Biochemist: The target is a DUF4325 domain-containing protein from Bacillaceae.

Target sequence: MRAPMAQWGTALTERDLGREIRTHFLDSLSLDNTIVVDFANVEMINSSFADELFAKLIAEVGASKVRAKVKLVNTSPVIKIIINEAIFTRSKMPAK

Starting antibody Fv: VH: QVQLKQSGPGLVQPSQSLSITCTVSGFSVRYRGIHWVRQSPGKGLEWLGLIDGEDYKKYSPAFISRLSISEDNSKSQVFFKMNSLQADDTAIYFCARRSPNITLWNLAYWGQGTSVTVSS VL: DIVMTQSQKFMSTTVGDRVSITCKASQNVHSNLAWYQQKPGQSPKLLIYSSNKRNTGVPDRFTGSGSGTDFTLTISNMQSEDLADYFCQQRPGSRDATFGGGTKLEIK

Co-folded model of the target and the binder:
Amino acid sequence: MRAPMAQWGTALTERDLGREIRTHFLDSLSLDNTIVVDFANVEMINSSFADELFAKLIAEVGASKVRAKVKLVNTSPVIKIIINEAIFTRSKMPAK
Amino acid sequence: QVQLKQSGPGLVQPSQSLSITCTVSGFSVRYRGIHWVRQSPGKGLEWLGLIDGEDYKKYSPAFISRLSISEDNSKSQVFFKMNSLQADDTAIYFCARRSPNITLWNLAYWGQGTSVTVSS
Amino acid sequence: DIVMTQSQKFMSTTVGDRVSITCKASQNVHSNLAWYQQKPGQSPKLLIYSSNKRNTGVPDRFTGSGSGTDFTLTISNMQSEDLADYFCQQRPGSRDATFGGGTKLEIK
């Protein structure tokens, strides 16, 4: 499955949007699908969006499954840093 | 195949509450992104709210004071409750779900509708 | 809230014609726009998502176009089974999901 992120715009900054996309990713992963997350034509994201979409995804299904099933393509270096920092920040939180 | 089946009363007295159950069947095991939409002759299609994972709920501002959406995942059911019905709440009420496929963001699966008449 | 406007409530057409239904958003919705078909007594059916992508089983005579604020659903080679109400909708979900007022296609 391919998820072109630019369909929502060139700047992805809202928690509600990140959360909505995460619910689609969770549904797809429950069907054992691989997800290709395509950042072509996305100019920026912020930490709130990255936390809702990626950090909370990892917290729910585990890093091993995300690493195996979720592939990021066409990320800029800045977008990659923001995603990794959001994942690290949440990994320091107490487990639910 | 994913199916949404609705149940609930078709006739409601003014000031009373409306309760509709949406039962989801098919291959899906989770009831994420269930939306409620109504259709009336004067107002067309109106989005009412949604329930999603993590007890997330969002209601249209026009209905937030009298609308409650809840779920029982063990029974594959979503419950819609709206209080204080008036005549202009007469409409067909739908539950709907987006496809689990990430490329489909819009409401791909619709219940059959519950026709609700509010009469005195 | 984002207002979705379908300026034509009714459109008369003939089998075999090309029909274009328009929808305007009050704000930029990028490509987050869908089109639904509804026949009398039936639930809405999703035709087009992401402004221009056909849902499974939708004939290729249905095409969506536009981005930002101005969108068009085009039906080439109109068939009698295409007589229905057509609604645009900006993306549902955790945001303000809103529908256009609808356009009813009728035979001349």
């Amino acid at each position: 499955m391919r998820a072109p992120m630019a369909q929502w715009g060139t700047a992805l900054t809202e928690r509600d949007l990140g959360r909505e996309i995460r619910t689609h990713f969770l549904d797809s992963l429950s069907l054992d699908n691989t997800i290709v997350v395509d950042f072509a034509n996305v100019e920026m994201i912020n930490s709130s969006f990255a936390d809702e979409l990626f950090a909370k995804l990892i917290a729910e299904v585990g890093a091993s499954k995300v690493r195996a099933k979720v592939k990021l393509v066409n990320t800029s270096p800045v977008i990659k840093i923001i995603i990794n920092e959001a994942i690290f920040t949440r990994s320091k939180m107490p487990a639910k | 195949q994913v199916q949404l089946k609705q149940s609930g009363p078709g006739l409601v007295q003014p000031s009373q509450s409306l309760s509709i159950t949406c039962t989801v069947s098919g291959f899906s095991v989770r009831y994420r992104g269930i939306h409620w939409v109504r259709q009336s002759p004067g107002k067309g299609l109106e989005w009412l709210g949604l329930i999603d994972g993590e007890d997330y709920k969002k209601y249209s501002p026009a209905f937030i004071s009298r609308l409650s959406i809840s779920e029982d995942n063990s029974k594959s059911q979503v419950f819609f409750k709206m209080n204080s019905l008036q005549a202009d709440d007469t409409a067909i009420y739908f539950c709907a779900r987006r496809s689990p496929n990430i490329t489909l963001w819009n409401l791909a699966y619709w219940g059959q509708g519950t026709s609700v008449t509010v009469s005195s | 809230d984002i207002v979705m406007t379908q300026s034509q409530k009714f459109m008369s057409t003939t089998v075999g014609d090309r029909v274009s239904i328009t929808c305007k958003a009050s704000q930029n919705v990028h490509s987050n726009l869908a089109w639904y078909q509804q026949k009398p007594g039936q639930s809405p059916k999703l035709l087009i998502y992401s402004s221009n992508k056909r849902n499974t089983g939708v004939p290729d005579r249905f095409t969506g176009s536009g981005s930002g604020t101005d969108f068009t659903l085009t039906i080439s080679n109109m068939q009698s089974e295409d007589l229905a109400d057509y609604f645009c909708q900006q993306r549902p979900g955790s945001r303000d999901a809103t529908f256009g007022g609808g356009t009813k296609l009728e035979i001349k």

Structural biologist: All structures and binding outcomes here are computed predictions, which only experiments could confirm.

Biochemist: Numbering sequentially along each chain, what do VH R98P and I102R do?

Structural biologist: In CDR-H3, VH R98 hydrogen-bonds to target T23 and H24 and rests against the latter, while VH I102 touches target M1, A3 and F25. The modelled interface deteriorates sharply, with no reliable pose. Proline may distort the loop, and arginine probably suits that nonpolar patch poorly.

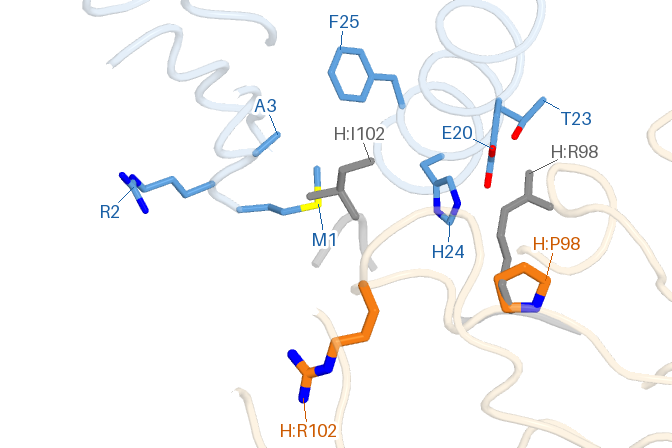
VH R98P and I102R overlaid on the earlier pose near target H24 and F25, with old side chains gray, new ones orange and target residues blue. Each close-up shows one of several predicted models, with close polar atoms joined by dashes; the text goes by what most predictions agree on, which may be fewer bonds.

Biochemist: And pairing VH R98P with S99N?

Structural biologist: VH S99 only grazes target H24, which VH R98 holds. Again the modelled interface deteriorates greatly, leaving the pose uncertain. Suspicion falls on the shared proline, though neither design isolates it.

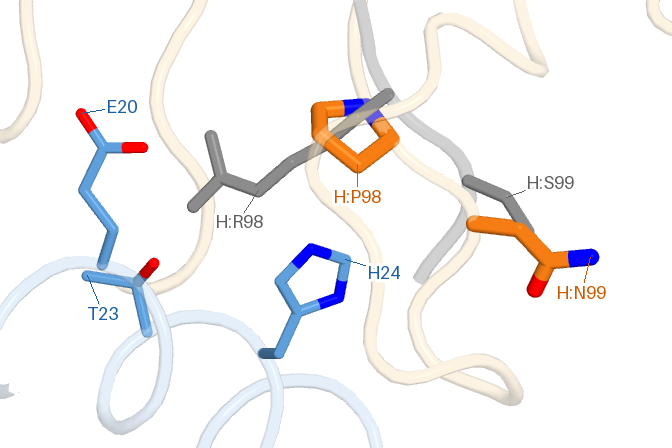
VH R98P and S99N beside target T23 and H24.

Biochemist: What about VH D52V and T103W?

Structural biologist: VH D52, in CDR-H2, forms a salt bridge with target R19 and touches T23; VH T103 touches target R2. The modelled interface deteriorates severely. Without a dependable pose, I cannot separate the lost charge pair from the added bulk.

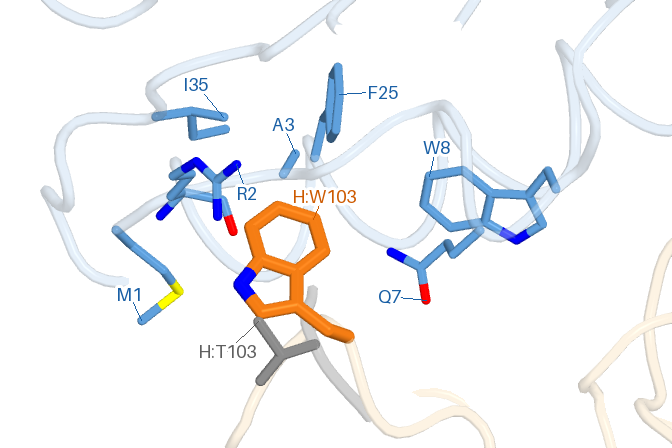
VH T103W near target R2, W8 and F25.

Biochemist: Suppose the starting design takes VH D52K and E54D.

Structural biologist: Both original acids pair with target R19. VH E54 also pairs with target R22, although it lies near the like-charged E60. Here the modelled interface deteriorates badly, and no trustworthy pose emerges. Lysine may repel the target's arginines, while the shorter aspartate may not reach them.

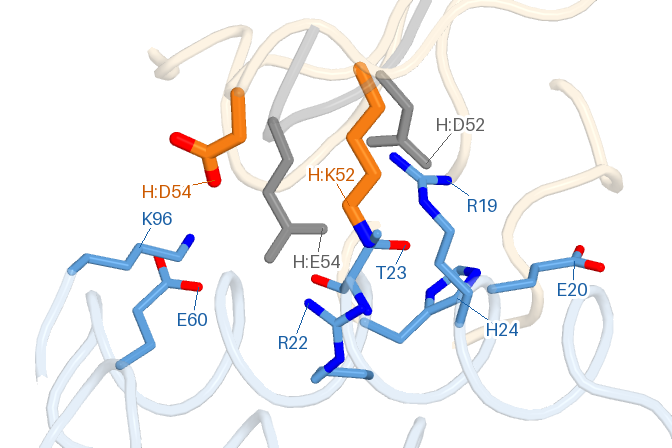
VH D52K and E54D overlaid on the earlier pose near target R19, R22 and E60.

Biochemist: How do VH I102V, T103F and W105F fare?

Structural biologist: The first two original residues contact the target's N-terminal strand, and VH W105 lies against target W8, E20, I21 and H24. The modelled interface improves, making this the best design so far. VH F103 nestles among target M1, A3, P4, M5, W8, I21, H24 and F25. VH F105 keeps the tryptophan's partners, and VH V102 makes a backbone hydrogen bond to target H24. Filling that largely hydrophobic pocket plausibly outweighs the loss of VH R98's hydrogen bonds, though the substitutions are only assessed together.

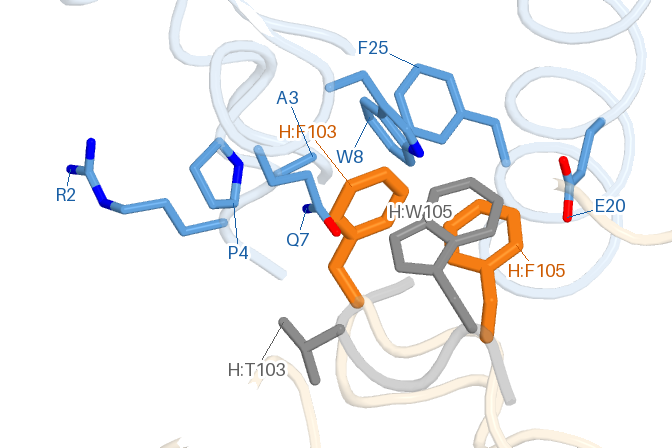
VH T103F and W105F among target A3, P4, W8 and F25.

Biochemist: Building on that, what of VH D52W with VL H30N and S31N?

Structural biologist: VH D52 now touches and hydrogen-bonds to target T23, and both CDR-L1 residues skim target Q7. The modelled interface deteriorates steeply. There is no credible pose to show which substitution is responsible.

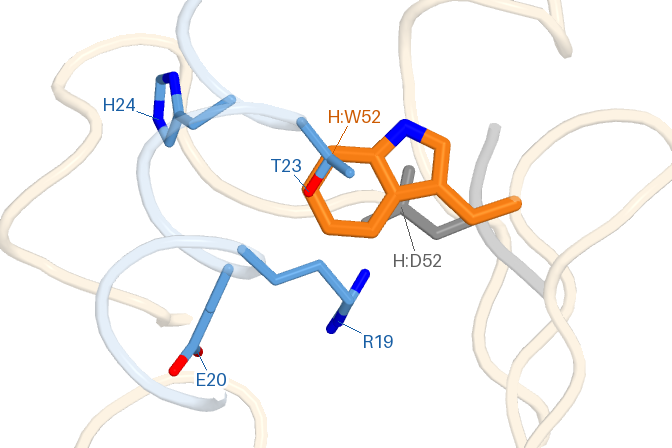
VH D52W overlaid on the earlier pose near target R19 and T23.

Biochemist: What happens with VH Y31H, VH F105L and VL R91S?

Structural biologist: VH Y31 contacts target L26 and D27 and hydrogen-bonds to E60. VH F105 covers the patch around target W8, and VL R91 forms a salt bridge with target E20. The modelled interface deteriorates drastically, without a clear pose. Losing aromatic packing and a charge pair together may be too costly.

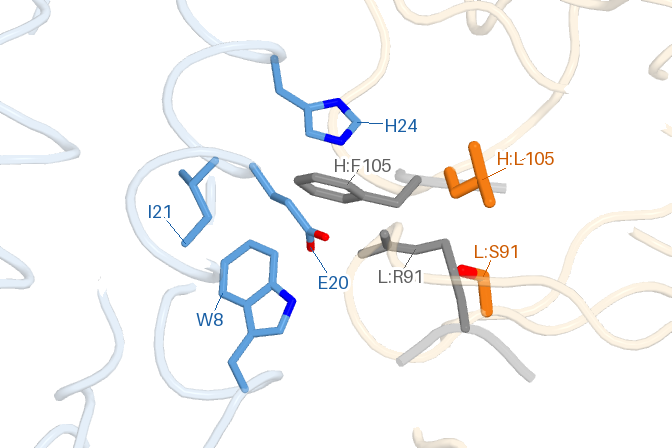
VH F105L and VL R91S near target W8, E20 and I21.

Biochemist: And VH F103M with VL R91L?

Structural biologist: The phenylalanine fills the hydrophobic pocket, and the arginine pairs with target E20. Replacing them makes the modelled interface deteriorate sharply, with no reliable placement. Flexible methionine may fill the pocket less well, and leucine cannot complement an acid.

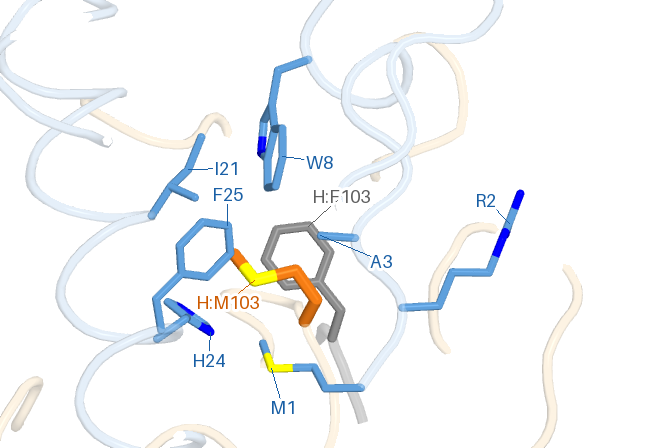
VH F103M amid target W8, I21 and F25.

Biochemist: What do VH P100R and N101A do in CDR-H3?

Structural biologist: The proline leans on target L31, and the asparagine hydrogen-bonds to target N33. The modelled interface deteriorates. VH R100 lies against target D27 instead, VH A101 has no lasting contact, and VH S99 loses a backbone hydrogen bond to target H24. Gains elsewhere, including a salt bridge from VL R95 to target E14, apparently cannot compensate for a less well anchored loop.

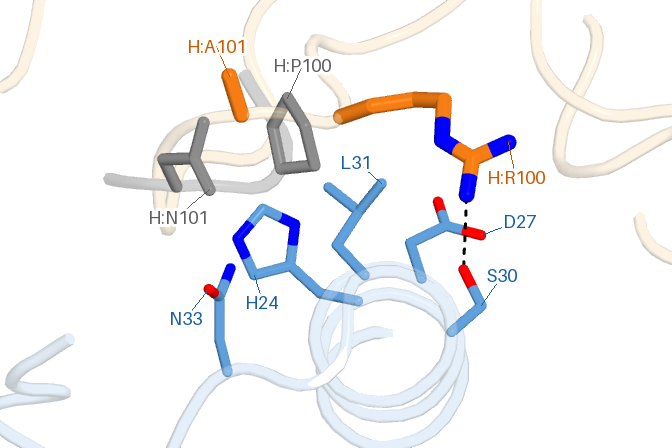
VH P100R and N101A near target D27, L31 and N33.

Biochemist: How about VH D52W with L104S?

Structural biologist: VH D52 hydrogen-bonds to target T23, and VH L104 has a backbone hydrogen bond to target H24. The modelled interface improves, so both substitutions carry forward. VH S104 keeps that bond. VH W52 spreads across target T23, L26 and D27, hydrogen-bonding to D27, which loses its salt bridge with VH R97. VH Y56 and R98 gain contacts with target T23. Broader coverage of this helix probably helps, so tryptophan's earlier showing seems to depend on its companion substitutions.

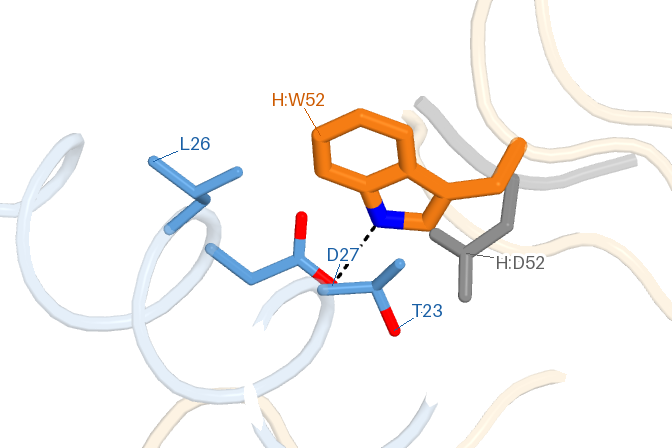
VH D52W beside target T23, L26 and D27.

Biochemist: What follows from adding VH R32A and S99N?

Structural biologist: VH R32 rests on target D27, and VH S99 has a backbone hydrogen bond to target H24. With this pair the modelled interface improves, giving the best design so far. Both new residues merely brush those partners, and VH W52 loses target D27, but VH Y31 settles against target L26, D27 and S30. Trimming the arginine may let CDR-H1 lie closer to the helix.

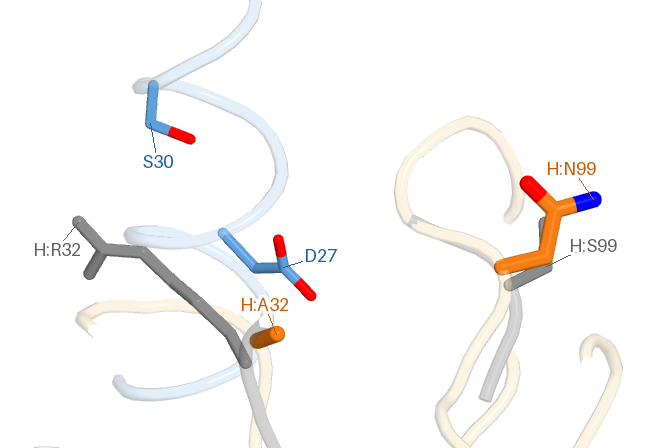
VH R32A and S99N with target D27 and S30.

Biochemist: Then VH A32V, S104N and F105Y?

Structural biologist: The alanine grazes target D27, the serine bonds to target H24 through backbone, and the phenylalanine contacts target W8, E20, I21 and H24. The modelled interface deteriorates greatly. VH V32 still only grazes, VH Y105 loses target I21, and VH positions 102 and 104 lose their bonds to target H24. Tyrosine's hydroxyl may fit poorly, or asparagine may shift the loop.

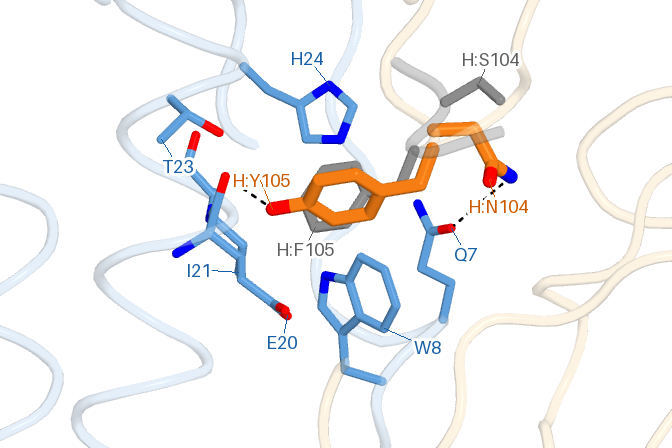
VH F105Y and S104N near target W8, I21 and H24.

Biochemist: What about VL H30N and P92F?

Structural biologist: VL H30 sits against target W8, which VL P92 scarcely reaches. The modelled interface improves, and both substitutions stay. VL F92 now packs against target W8, and VL N30 hydrogen-bonds to the backbone of target Q7. Elsewhere, VH R30 gains a salt bridge with target E60, while VH Y31 releases target D27 and VH R98 releases target T23. An aromatic ring for the tryptophan and an amide for the backbone seem a better match.

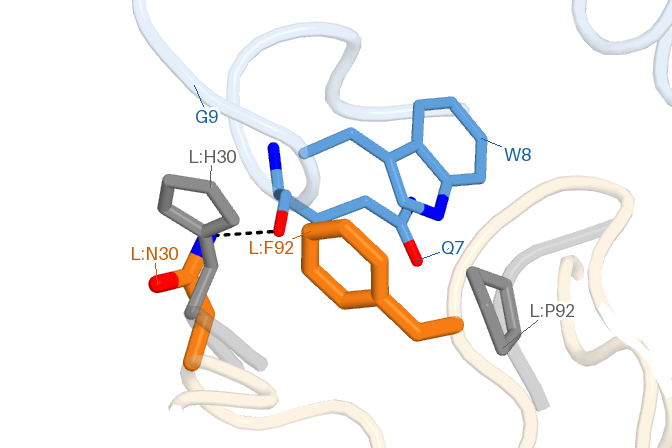
VL H30N and P92F beside target Q7, W8 and G9.

Biochemist: And VH V29L, G33A and E54D?

Structural biologist: None of these positions steadily touches the target at this stage. The modelled interface improves, and this becomes the best design so far. The replacements make no steady contact either, so contacts don't explain the gain; loop shape might.

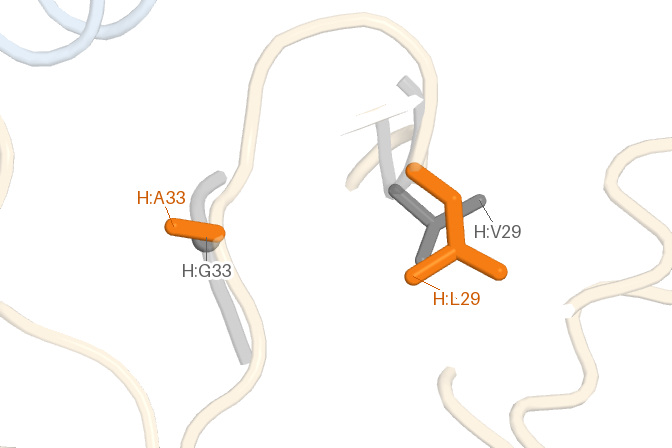
VH V29L and G33A, with no target residue close enough to draw.

Biochemist: How does VH G53A with VL A97Y turn out?

Structural biologist: Neither original residue has a persistent target contact. The modelled interface deteriorates. The new residues also lack one, and VH K58 gains a salt bridge with target E20, which leaves the decline unexplained.

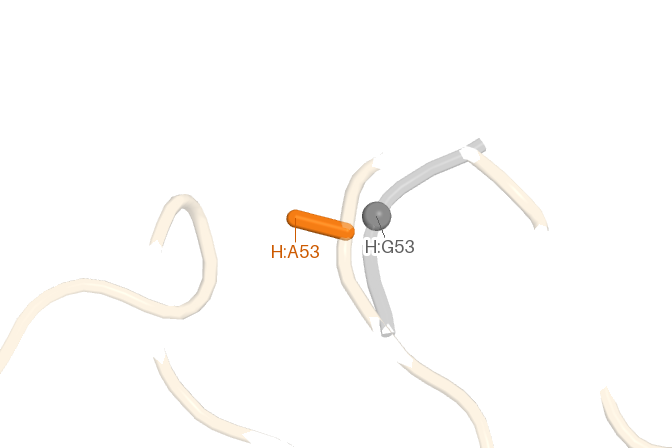
VH G53A, with no target residue near enough to show.

Biochemist: What do VH R97Q and R98N do?

Structural biologist: VH R97 is again paired with target D27, and VH R98 lies against target H24. The modelled interface deteriorates severely. VH Q97 has no stable contact, VH N98 hardly reaches target H24, and VH W52 loses target L26. These shorter, neutral side chains probably lack the necessary charge and reach.

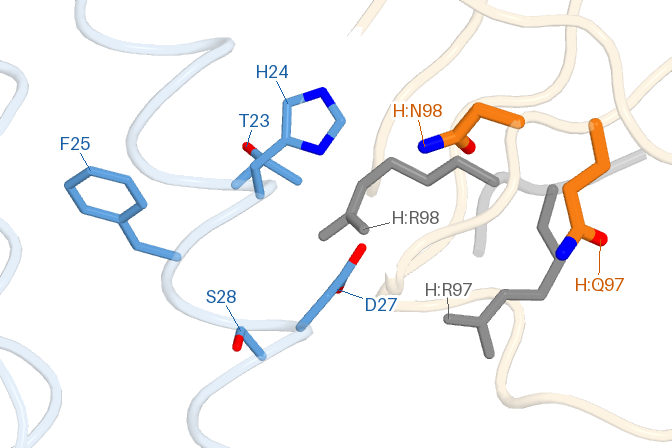
VH R97Q and R98N near target H24 and D27.

Biochemist: Which design is best overall?

Structural biologist: The one completed by VH V29L, G33A and E54D. Its modelled interface improves greatly on the start, and its pose is confidently predicted.

Final sequence: VH: QVQLKQSGPGLVQPSQSLSITCTVSGFSLRYAAIHWVRQSPGKGLEWLGLIWGDDYKKYSPAFISRLSISEDNSKSQVFFKMNSLQADDTAIYFCARRNPNVFSFNLAYWGQGTSVTVSS VL: DIVMTQSQKFMSTTVGDRVSITCKASQNVNSNLAWYQQKPGQSPKLLIYSSNKRNTGVPDRFTGSGSGTDFTLTISNMQSEDLADYFCQQRFGSRDATFGGGTKLEIK

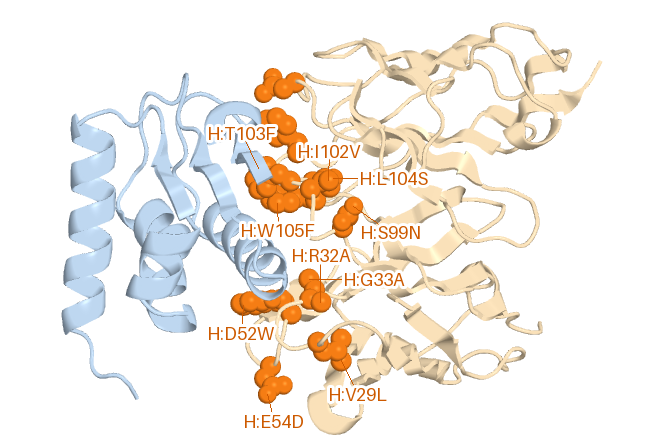
The final complex, with the target pale blue, the binder pale orange and side chains differing from the start as orange spheres.

Biochemist: So what does this target want from a binder?

Structural biologist: The predictions favor an aromatic core: phenylalanine at VH 103 in the pocket between the target's N-terminal strand and helices, with VH F105 and VL F92 against target W8. VH Y31 and W52 cover the helix around target L26, and VH P100 meets target L31.

Around that core, they favor arginines at VH 30, VH 97 and VL 91, facing target E60, D27 and E20 respectively, and a long side chain at VH 98 against target H24. Hydrogen bonds link VH N101 to target N33, VL N30 and N32 to target Q7's backbone, and VH V102 to target H24. Alanine appears to suit VH 32.

They disfavor combinations that put proline at VH 98, remove the arginine at VH 97 or VL 91, replace VH P100 and N101, or exchange either CDR-H3 phenylalanine. Because the substitutions come in groups, each single-position preference remains an inference.